Client: The target is a PAAR domain-containing protein, possibly just one domain of it.

Target sequence: MSQKAATQGDKVISDATNQSKVWVQPPGSPPPNPVTVPFRYEGLIRQQLSQNVRAMGQFIAVVGSNATNSIPPASQTDVTSVGTILTSVINNTGTIAQGSSSVFINGKPAARHNDTAKTWDYSTPPSPGTAQEIFNAKVSVEKECTVFIGG

Starting binder: SPPAPRFDEASGKLVIDLPPNIVIDLEDYFISPSRGFSDEELLRRVRAGLSPNASEEYARALAAALREAERRQ

Structure prediction before any mutation:
Amino acid sequence: MSQKAATQGDKVISDATNQSKVWVQPPGSPPPNPVTVPFRYEGLIRQQLSQNVRAMGQFIAVVGSNATNSIPPASQTDVTSVGTILTSVINNTGTIAQGSSSVFINGKPAARHNDTAKTWDYSTPPSPGTAQEIFNAKVSVEKECTVFIGG
Amino acid sequence: SPPAPRFDEASGKLVIDLPPNIVIDLEDYFISPSRGFSDEELLRRVRAGLSPNASEEYARALAAALREAERRQ
Repeated sequence: MSQKAATQGDKVISDATNQSKVWVQPPGSPPPNPVTVPFRYEGLIRQQLSQNVRAMGQFIAVVGSNATNSIPPASQTDVTSVGTILTSVINNTGTIAQGSSSVFINGKPAARHNDTAKTWDYSTPPSPGTAQEIFNAKVSVEKECTVFIGG
Repeated sequence: SPPAPRFDEASGKLVIDLPPNIVIDLEDYFISPSRGFSDEELLRRVRAGLSPNASEEYARALAAALREAERRQ
């Protein structure tokens, strides 16, 4: 099914009720444990776009294009009664994970409205600097776009 | 030689691979499967969206790939 092409400045968003898991270090010496918290994601796609294919004047997003969350994770979660969020493992990016099965741009699937994006989840035991990806966000093309990509 | 746009018939995929210095801006004709454009009109529209340094070879390859992708949709 064809959908509007996603381009620079389009969004990666989760719904308002989205939850995720974060790892918390309780006070004292117990091991870190996962806690389910409200977690919204909203960001503009600005990185890893195609460098030479545009739709209506804007570079097209592809699988691997990403956005930085404009909603800080720390502002969405109060877990201080149970410990400290392990900030070294929080990934603040949303990355387009799926795209067209039929249209490839410089070797990568082209991205469209409603394509799946991944954010982060730490529900399995983490190591420093790692995050488990979760597919809880979508590409949102809210502007007018007359270029549709099948797939 | 540098990659060129093509329709890969074995996979049914439209592949748009361009050298880094060649830019294409797509308009509303990209996914419009039954526009009735002649091959000459499609080529003209593709050429209008390509950067001026694009060769005629790339323009023809992209137009052919888009036509074939349109036929398969």

Consultant: Every structure and outcome here is a computer prediction, with nothing measured in a lab.

Client: The binder's Leu18 touches target Asn52, and its backbone hydrogen-bonds to Asn52 and Asn106. Would leucine 18 to methionine be a gain or a loss?

Consultant: Neither, as predicted, so leucine stays. Methionine loses the packing but keeps the backbone bonds, which may matter more. Binder Asp25 also gains contact with target Met56.

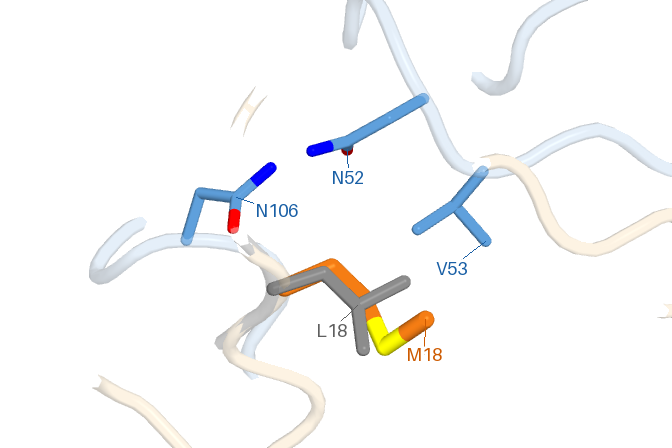
Leucine 18 to methionine beside target Asn52, Val53 and Asn106, with the old side chain gray, the new one orange and the target blue. In every panel, a dashed line is a polar contact in that particular model; the discussion ignores those that don't recur across predictions.

Client: Suppose isoleucine 22 to threonine were introduced, where isoleucine only grazes target Asn52. What would happen to binding?

Consultant: It is predicted to weaken. The mutant has no reliable placement, which so faint a contact doesn't explain.

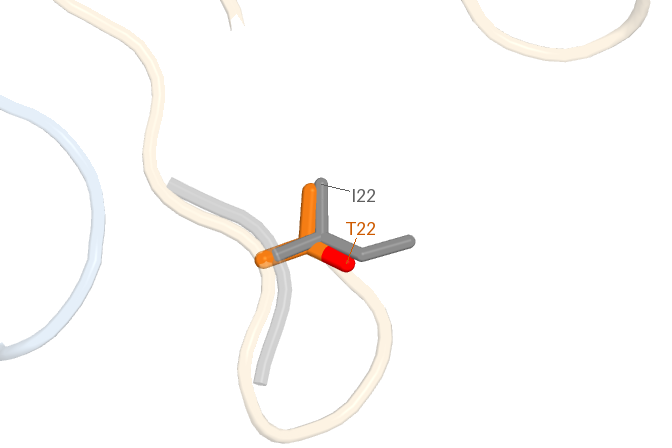
Isoleucine 22 to threonine, with no target residue close enough to show.

Client: Take leucine 18 to phenylalanine, glutamate 27 to isoleucine and phenylalanine 30 to glutamate together. Leu18 meets target Asn52 and Asn106, Glu27 brushes Thr146 and Val147, and Phe30 brushes Val147 and Phe148. Would this beat the running best?

Consultant: Probably not; it is predicted to fall short. Its position is uncertain, and no single substitution can be blamed.

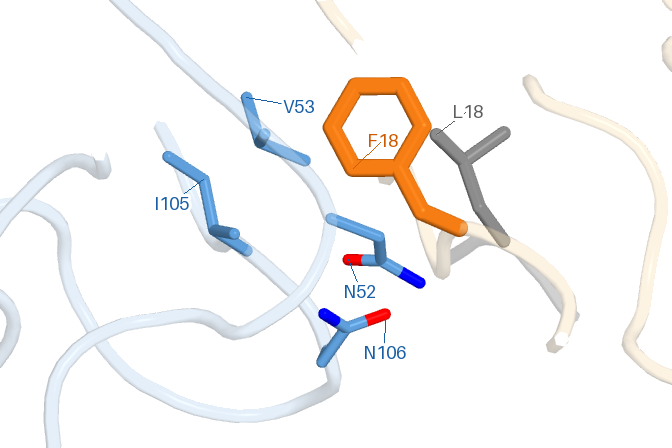
Leucine 18 to phenylalanine, overlaid on the earlier pose, near target Asn52, Val53, Ile105 and Asn106.

Client: Binder Leu14 rests against target Val103 and pairs its backbone with Ser102 and Phe104. Does leucine 14 to methionine help or hurt?

Consultant: It hurts in the prediction, leaving no dependable binding arrangement. Leucine's branched shape may suit Val103 better than a flexible chain does.

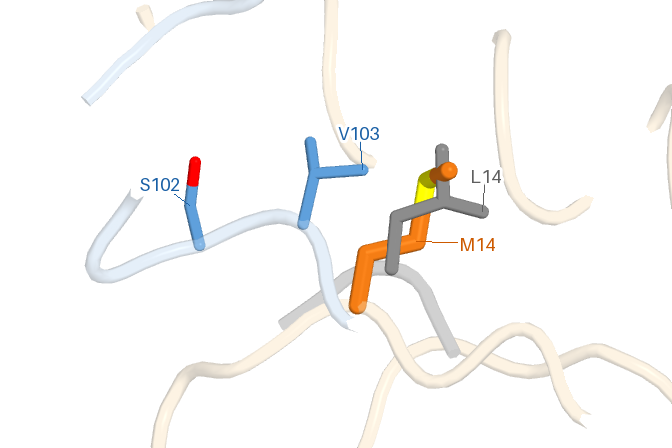
Leucine 14 to methionine beside target Ser102 and Val103.

Client: Binder Leu26 contacts target Val53 and Val147, with backbone bonds to Arg54 and Met56. Is leucine 26 to valine a gain or a loss?

Consultant: A predicted loss, with the fit unresolved. Valine may be too short to reach that hydrophobic patch.

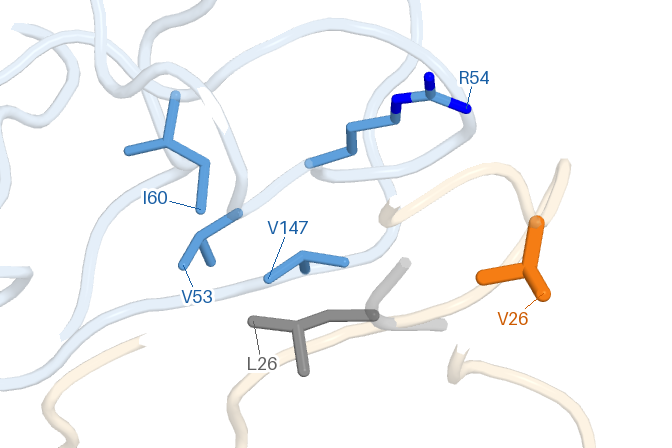
Leucine 26 to valine, overlaid on the earlier pose, near target Val53, Arg54, Ile60 and Val147.

Client: Suppose leucine 14 to phenylalanine changed the side chain against target Val103. What then?

Consultant: Binding is expected to weaken, and the docking is uncertain. The ring is hydrophobic too, so shape probably matters here.

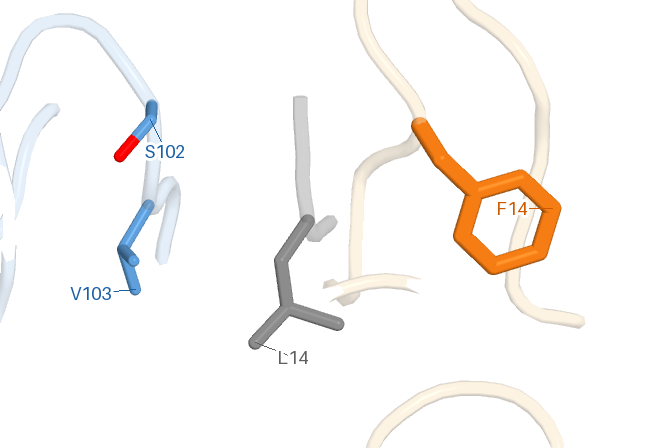
Leucine 14 to phenylalanine, overlaid on the earlier pose, near target Ser102 and Val103.

Client: Would isoleucine 22 to tyrosine, at that light touch on target Asn52, beat the running best?

Consultant: Probably not; it is predicted to fall short, without a trustworthy placement. Since threonine also loses, isoleucine may support the binder's own loop.

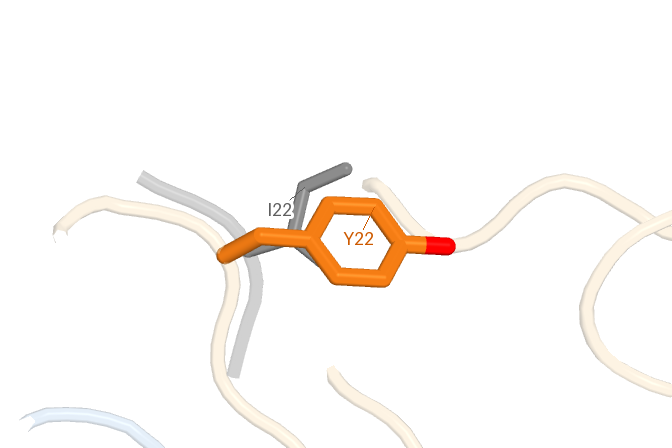
Isoleucine 22 to tyrosine, with no target residue close enough to show.

Client: Does leucine 14 to arginine, again against target Val103, help or hurt?

Consultant: It hurts predicted binding, and no clear arrangement emerges. Charge suits a hydrophobic contact poorly, though all three replacements may simply miss leucine's fit.

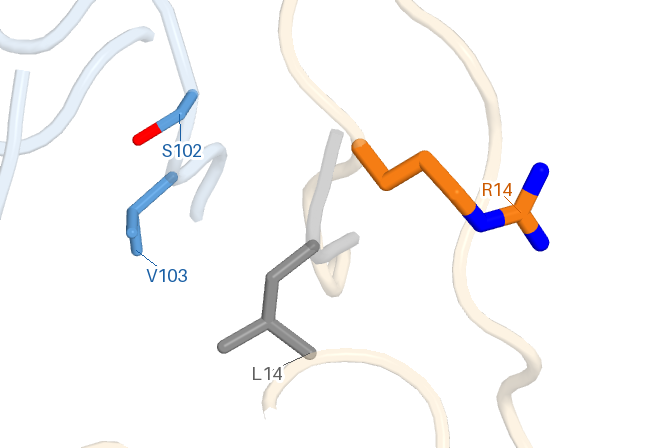
Leucine 14 to arginine, overlaid on the earlier pose, near target Ser102 and Val103.

Client: Binder Pro20 just skims target Asn52. Would proline 20 to tyrosine be a gain or a loss?

Consultant: A computed loss, with the binder's position in doubt. Proline restricts the backbone, so it may hold this loop in shape.

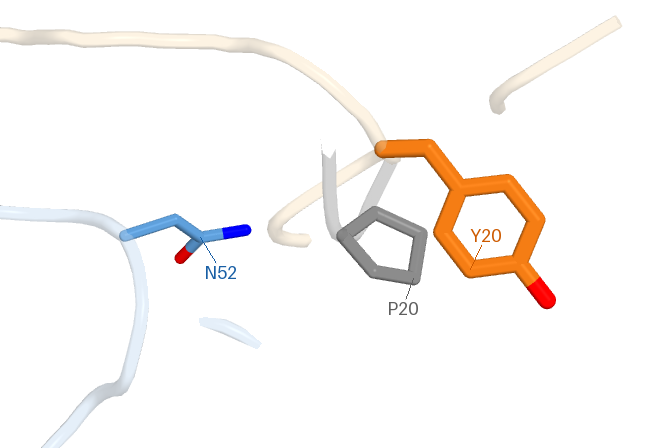
Proline 20 to tyrosine, overlaid on the earlier pose, near target Asn52.

Client: Binder Lys13 lies against target Ser102 and Phe104. Suppose lysine 13 to arginine were introduced?

Consultant: Predicted binding improves, making this the running best. Arginine keeps those contacts, while binder Asp28 stops touching target Thr146. The contacts don't explain the gain, though arginine's flat, charged tip may suit the Phe104 ring.

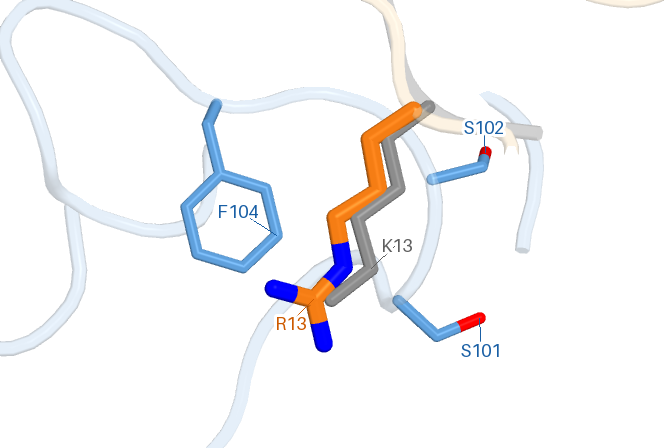
Lysine 13 to arginine beside target Ser101, Ser102 and Phe104.

Client: Binder Ile16 touches target Ile105 and pairs its backbone with Phe104 and Asn106. Would isoleucine 16 to tryptophan beat the running best?

Consultant: No, it is predicted to fall far short, with no credible placement. The large ring may disrupt the strand pairing.

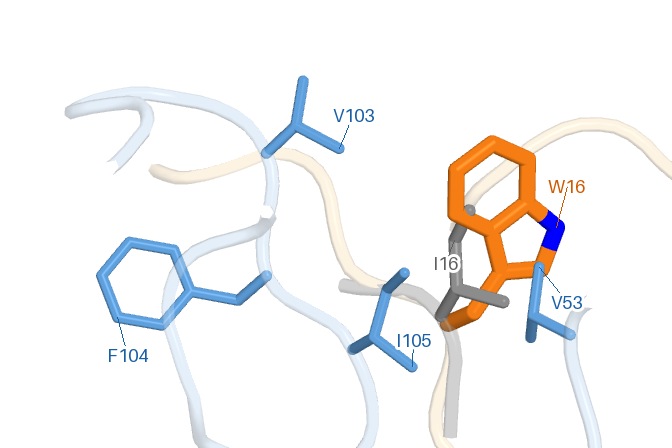
Isoleucine 16 to tryptophan among target Val53, Val103, Phe104 and Ile105.

Client: Consider valine 15 to methionine, valine 23 to serine and proline 33 to alanine together. Val15 grazes target Phe104, Val23 contacts Asn52 and Arg54, and Pro33 has no steady partner. Do they help or hurt?

Consultant: They help greatly in the prediction, and all three enter the running best. Met15 settles against target Phe104, Ser23 retains only Asn52, and Ala33 still lacks steady contact. Binder Ile22 gains a backbone bond to target Asn52. Methionine's reach may contribute, but credit can't be separated.

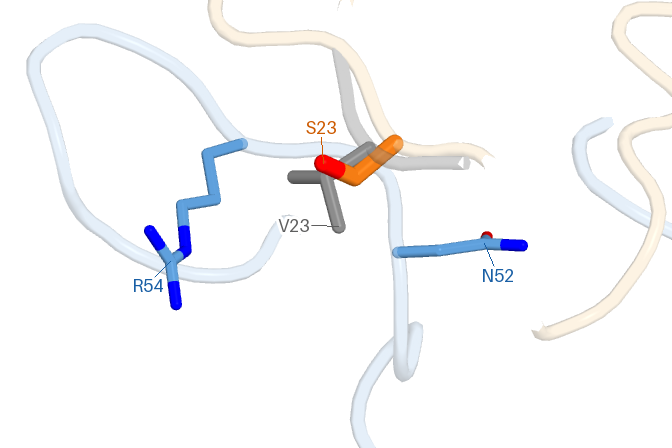
Valine 23 to serine beside target Asn52 and Arg54.

Client: What about proline 19 to leucine, proline 20 to histidine and isoleucine 24 to tyrosine? Pro19's backbone bonds to target Asn52, which Pro20 skims. Ile24 touches target Val53 and pairs with Asn52 and Arg54. Gain or loss?

Consultant: A large predicted loss. Those backbone bonds persist, but Tyr24 loses the Val53 contact, and binder Leu18 loses its bond to target Asn52. A looser loop or poorer packing could be responsible.

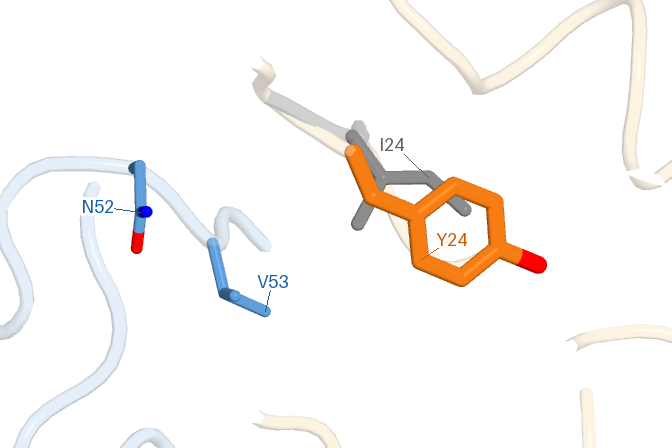
Isoleucine 24 to tyrosine beside target Asn52 and Val53.

Client: Binder Asp25 lies against target Arg54 and hydrogen-bonds to the backbone of Met56 and Gly57. Suppose aspartate 25 to asparagine were introduced?

Consultant: Binding is predicted to weaken sharply, although the contacts remain. The negative charge probably matters, both beside Arg54 and for accepting backbone hydrogen bonds.

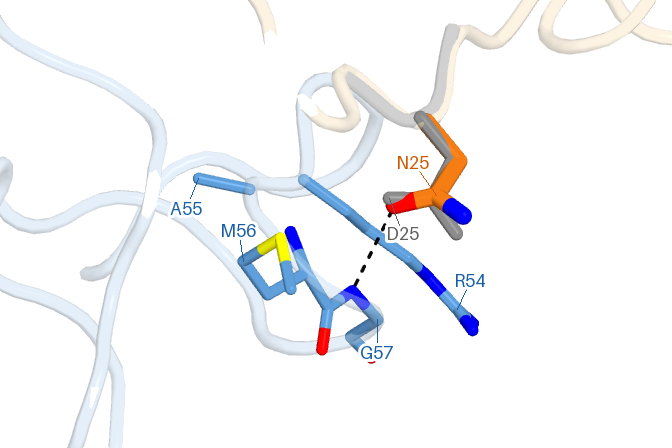
Aspartate 25 to asparagine beside target Arg54, Ala55, Met56 and Gly57.

Client: Binder Tyr29 pairs its backbone with target Thr146. Would tyrosine 29 to phenylalanine beat the running best?

Consultant: Most likely, yes, by prediction, and it is carried forward. Phe29 also pairs with target Phe148. Losing the hydroxyl may let the strand sit better.

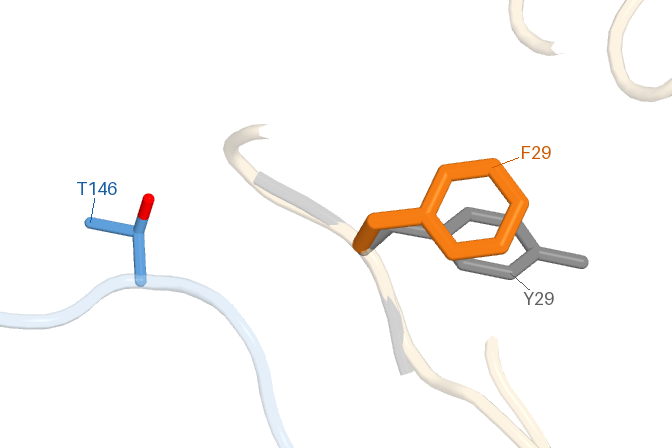
Tyrosine 29 to phenylalanine beside target Thr146.

Client: Binder Phe30 now leans on target Phe148. Does phenylalanine 30 to glutamine help or hurt?

Consultant: Neither, as modelled, so phenylalanine stays. Glutamine keeps that contact and hydrogen-bonds to target Ser2, suggesting a ring is optional.

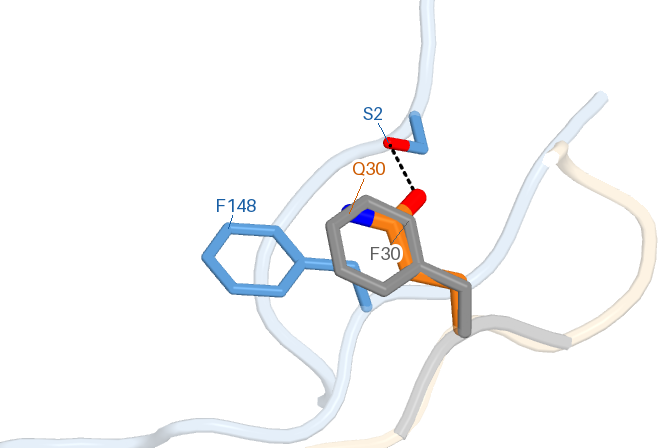
Phenylalanine 30 to glutamine beside target Ser2 and Phe148.

Client: Would aspartate 25 to glutamate, at the contact with target Arg54, Met56 and Gly57, be a gain or a loss?

Consultant: A predicted loss. Glutamate keeps those contacts and adds target Ala55, while binder Leu26 gains contact with target Val53 and Ile60. However, Leu26 loses its backbone bond to Met56, and binder Asp28 its bonds to Thr146. The extra length probably displaces the strand.

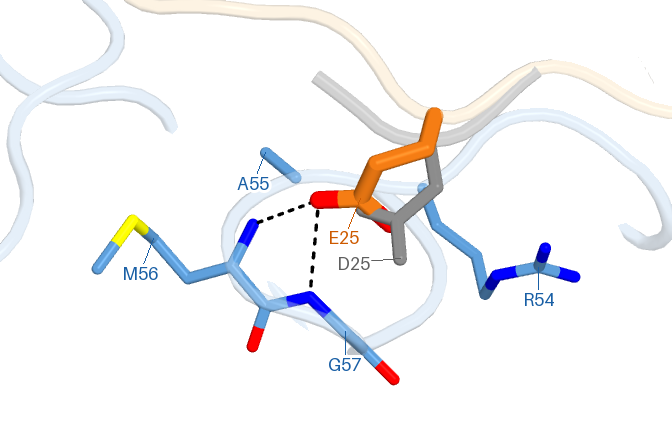
Aspartate 25 to glutamate beside target Arg54, Ala55, Met56 and Gly57.

Client: Binder Arg13 rests on target Phe104. Suppose arginine 13 to histidine were introduced?

Consultant: Expected binding drops steeply. Histidine touches target Ser102 and Phe104 and bonds to Ser101's backbone, but binder Ser32 loses its bond to Ser102. A long, positive side chain seems preferable.

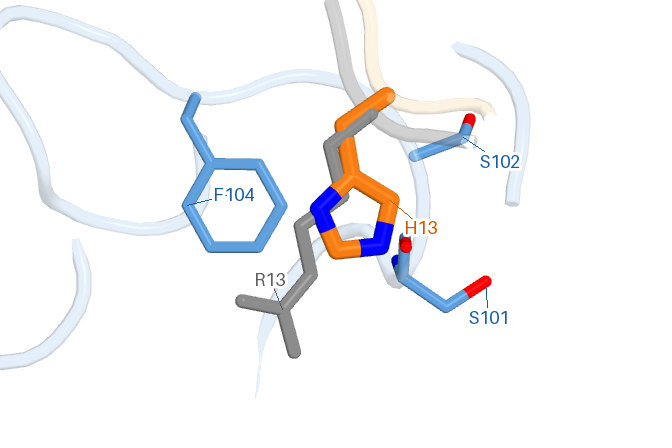
Arginine 13 to histidine beside target Ser101, Ser102 and Phe104.

Client: Would isoleucine 16 to histidine, against target Ile105, beat the running best?

Consultant: No, it is predicted to fall far short, with no settled position. Together with tryptophan, this suggests rings fit this hydrophobic spot poorly.

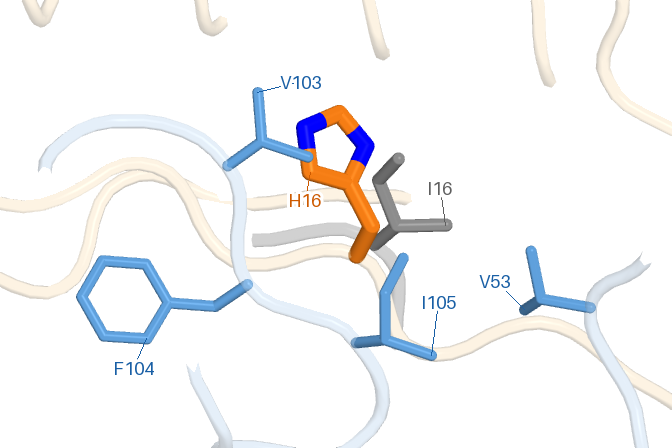
Isoleucine 16 to histidine among target Val53, Val103, Phe104 and Ile105.

Client: Which design is best overall?

Consultant: The one carrying Arg13, Met15, Ser23, Phe29 and Ala33. It is predicted to bind far better than the start, with a confidently modelled interface.

Its sequence is: SPPAPRFDEASGRLMIDLPPNISIDLEDFFISASRGFSDEELLRRVRAGLSPNASEEYARALAAALREAERRQ

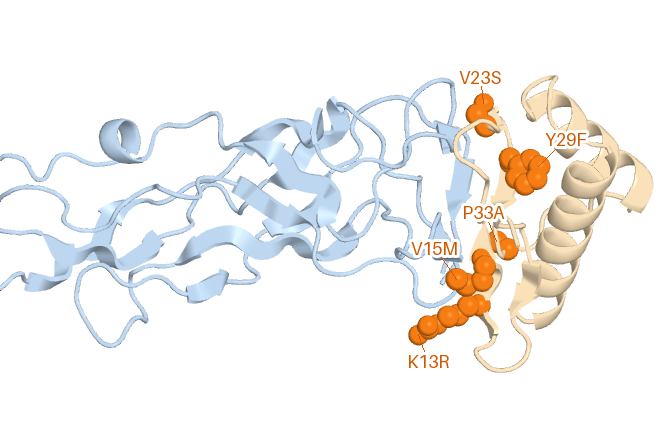
The final complex, with the target pale blue, the binder pale orange and the changed side chains as orange spheres.

Client: What does this target want from a binder?

Consultant: The predictions favor backbone pairing along its exposed strands. Binder Leu14 and Ile16 pair with target Ser102, Phe104 and Asn106. Binder Ile24 and Leu26 pair with target Asn52, Arg54 and Met56, while binder Phe29 and Ile31 pair with target Thr146, Phe148 and Gly150.

They favor branched hydrophobic side chains at binder positions 14, 16 and 26, arginine at 13 against target Phe104, a short acid at 25 beside target Arg54, and phenylalanine over tyrosine at 29. Met15, Ser23 and Ala33 are supported only as a group. Position 18 tolerates methionine, and position 30 glutamine.

They argue against replacing Leu14, putting rings at 16 or histidine at 13, shortening Leu26, and neutralizing or lengthening Asp25. Pro20 and Ile22 also seem worth keeping, however little their side chains touch the target.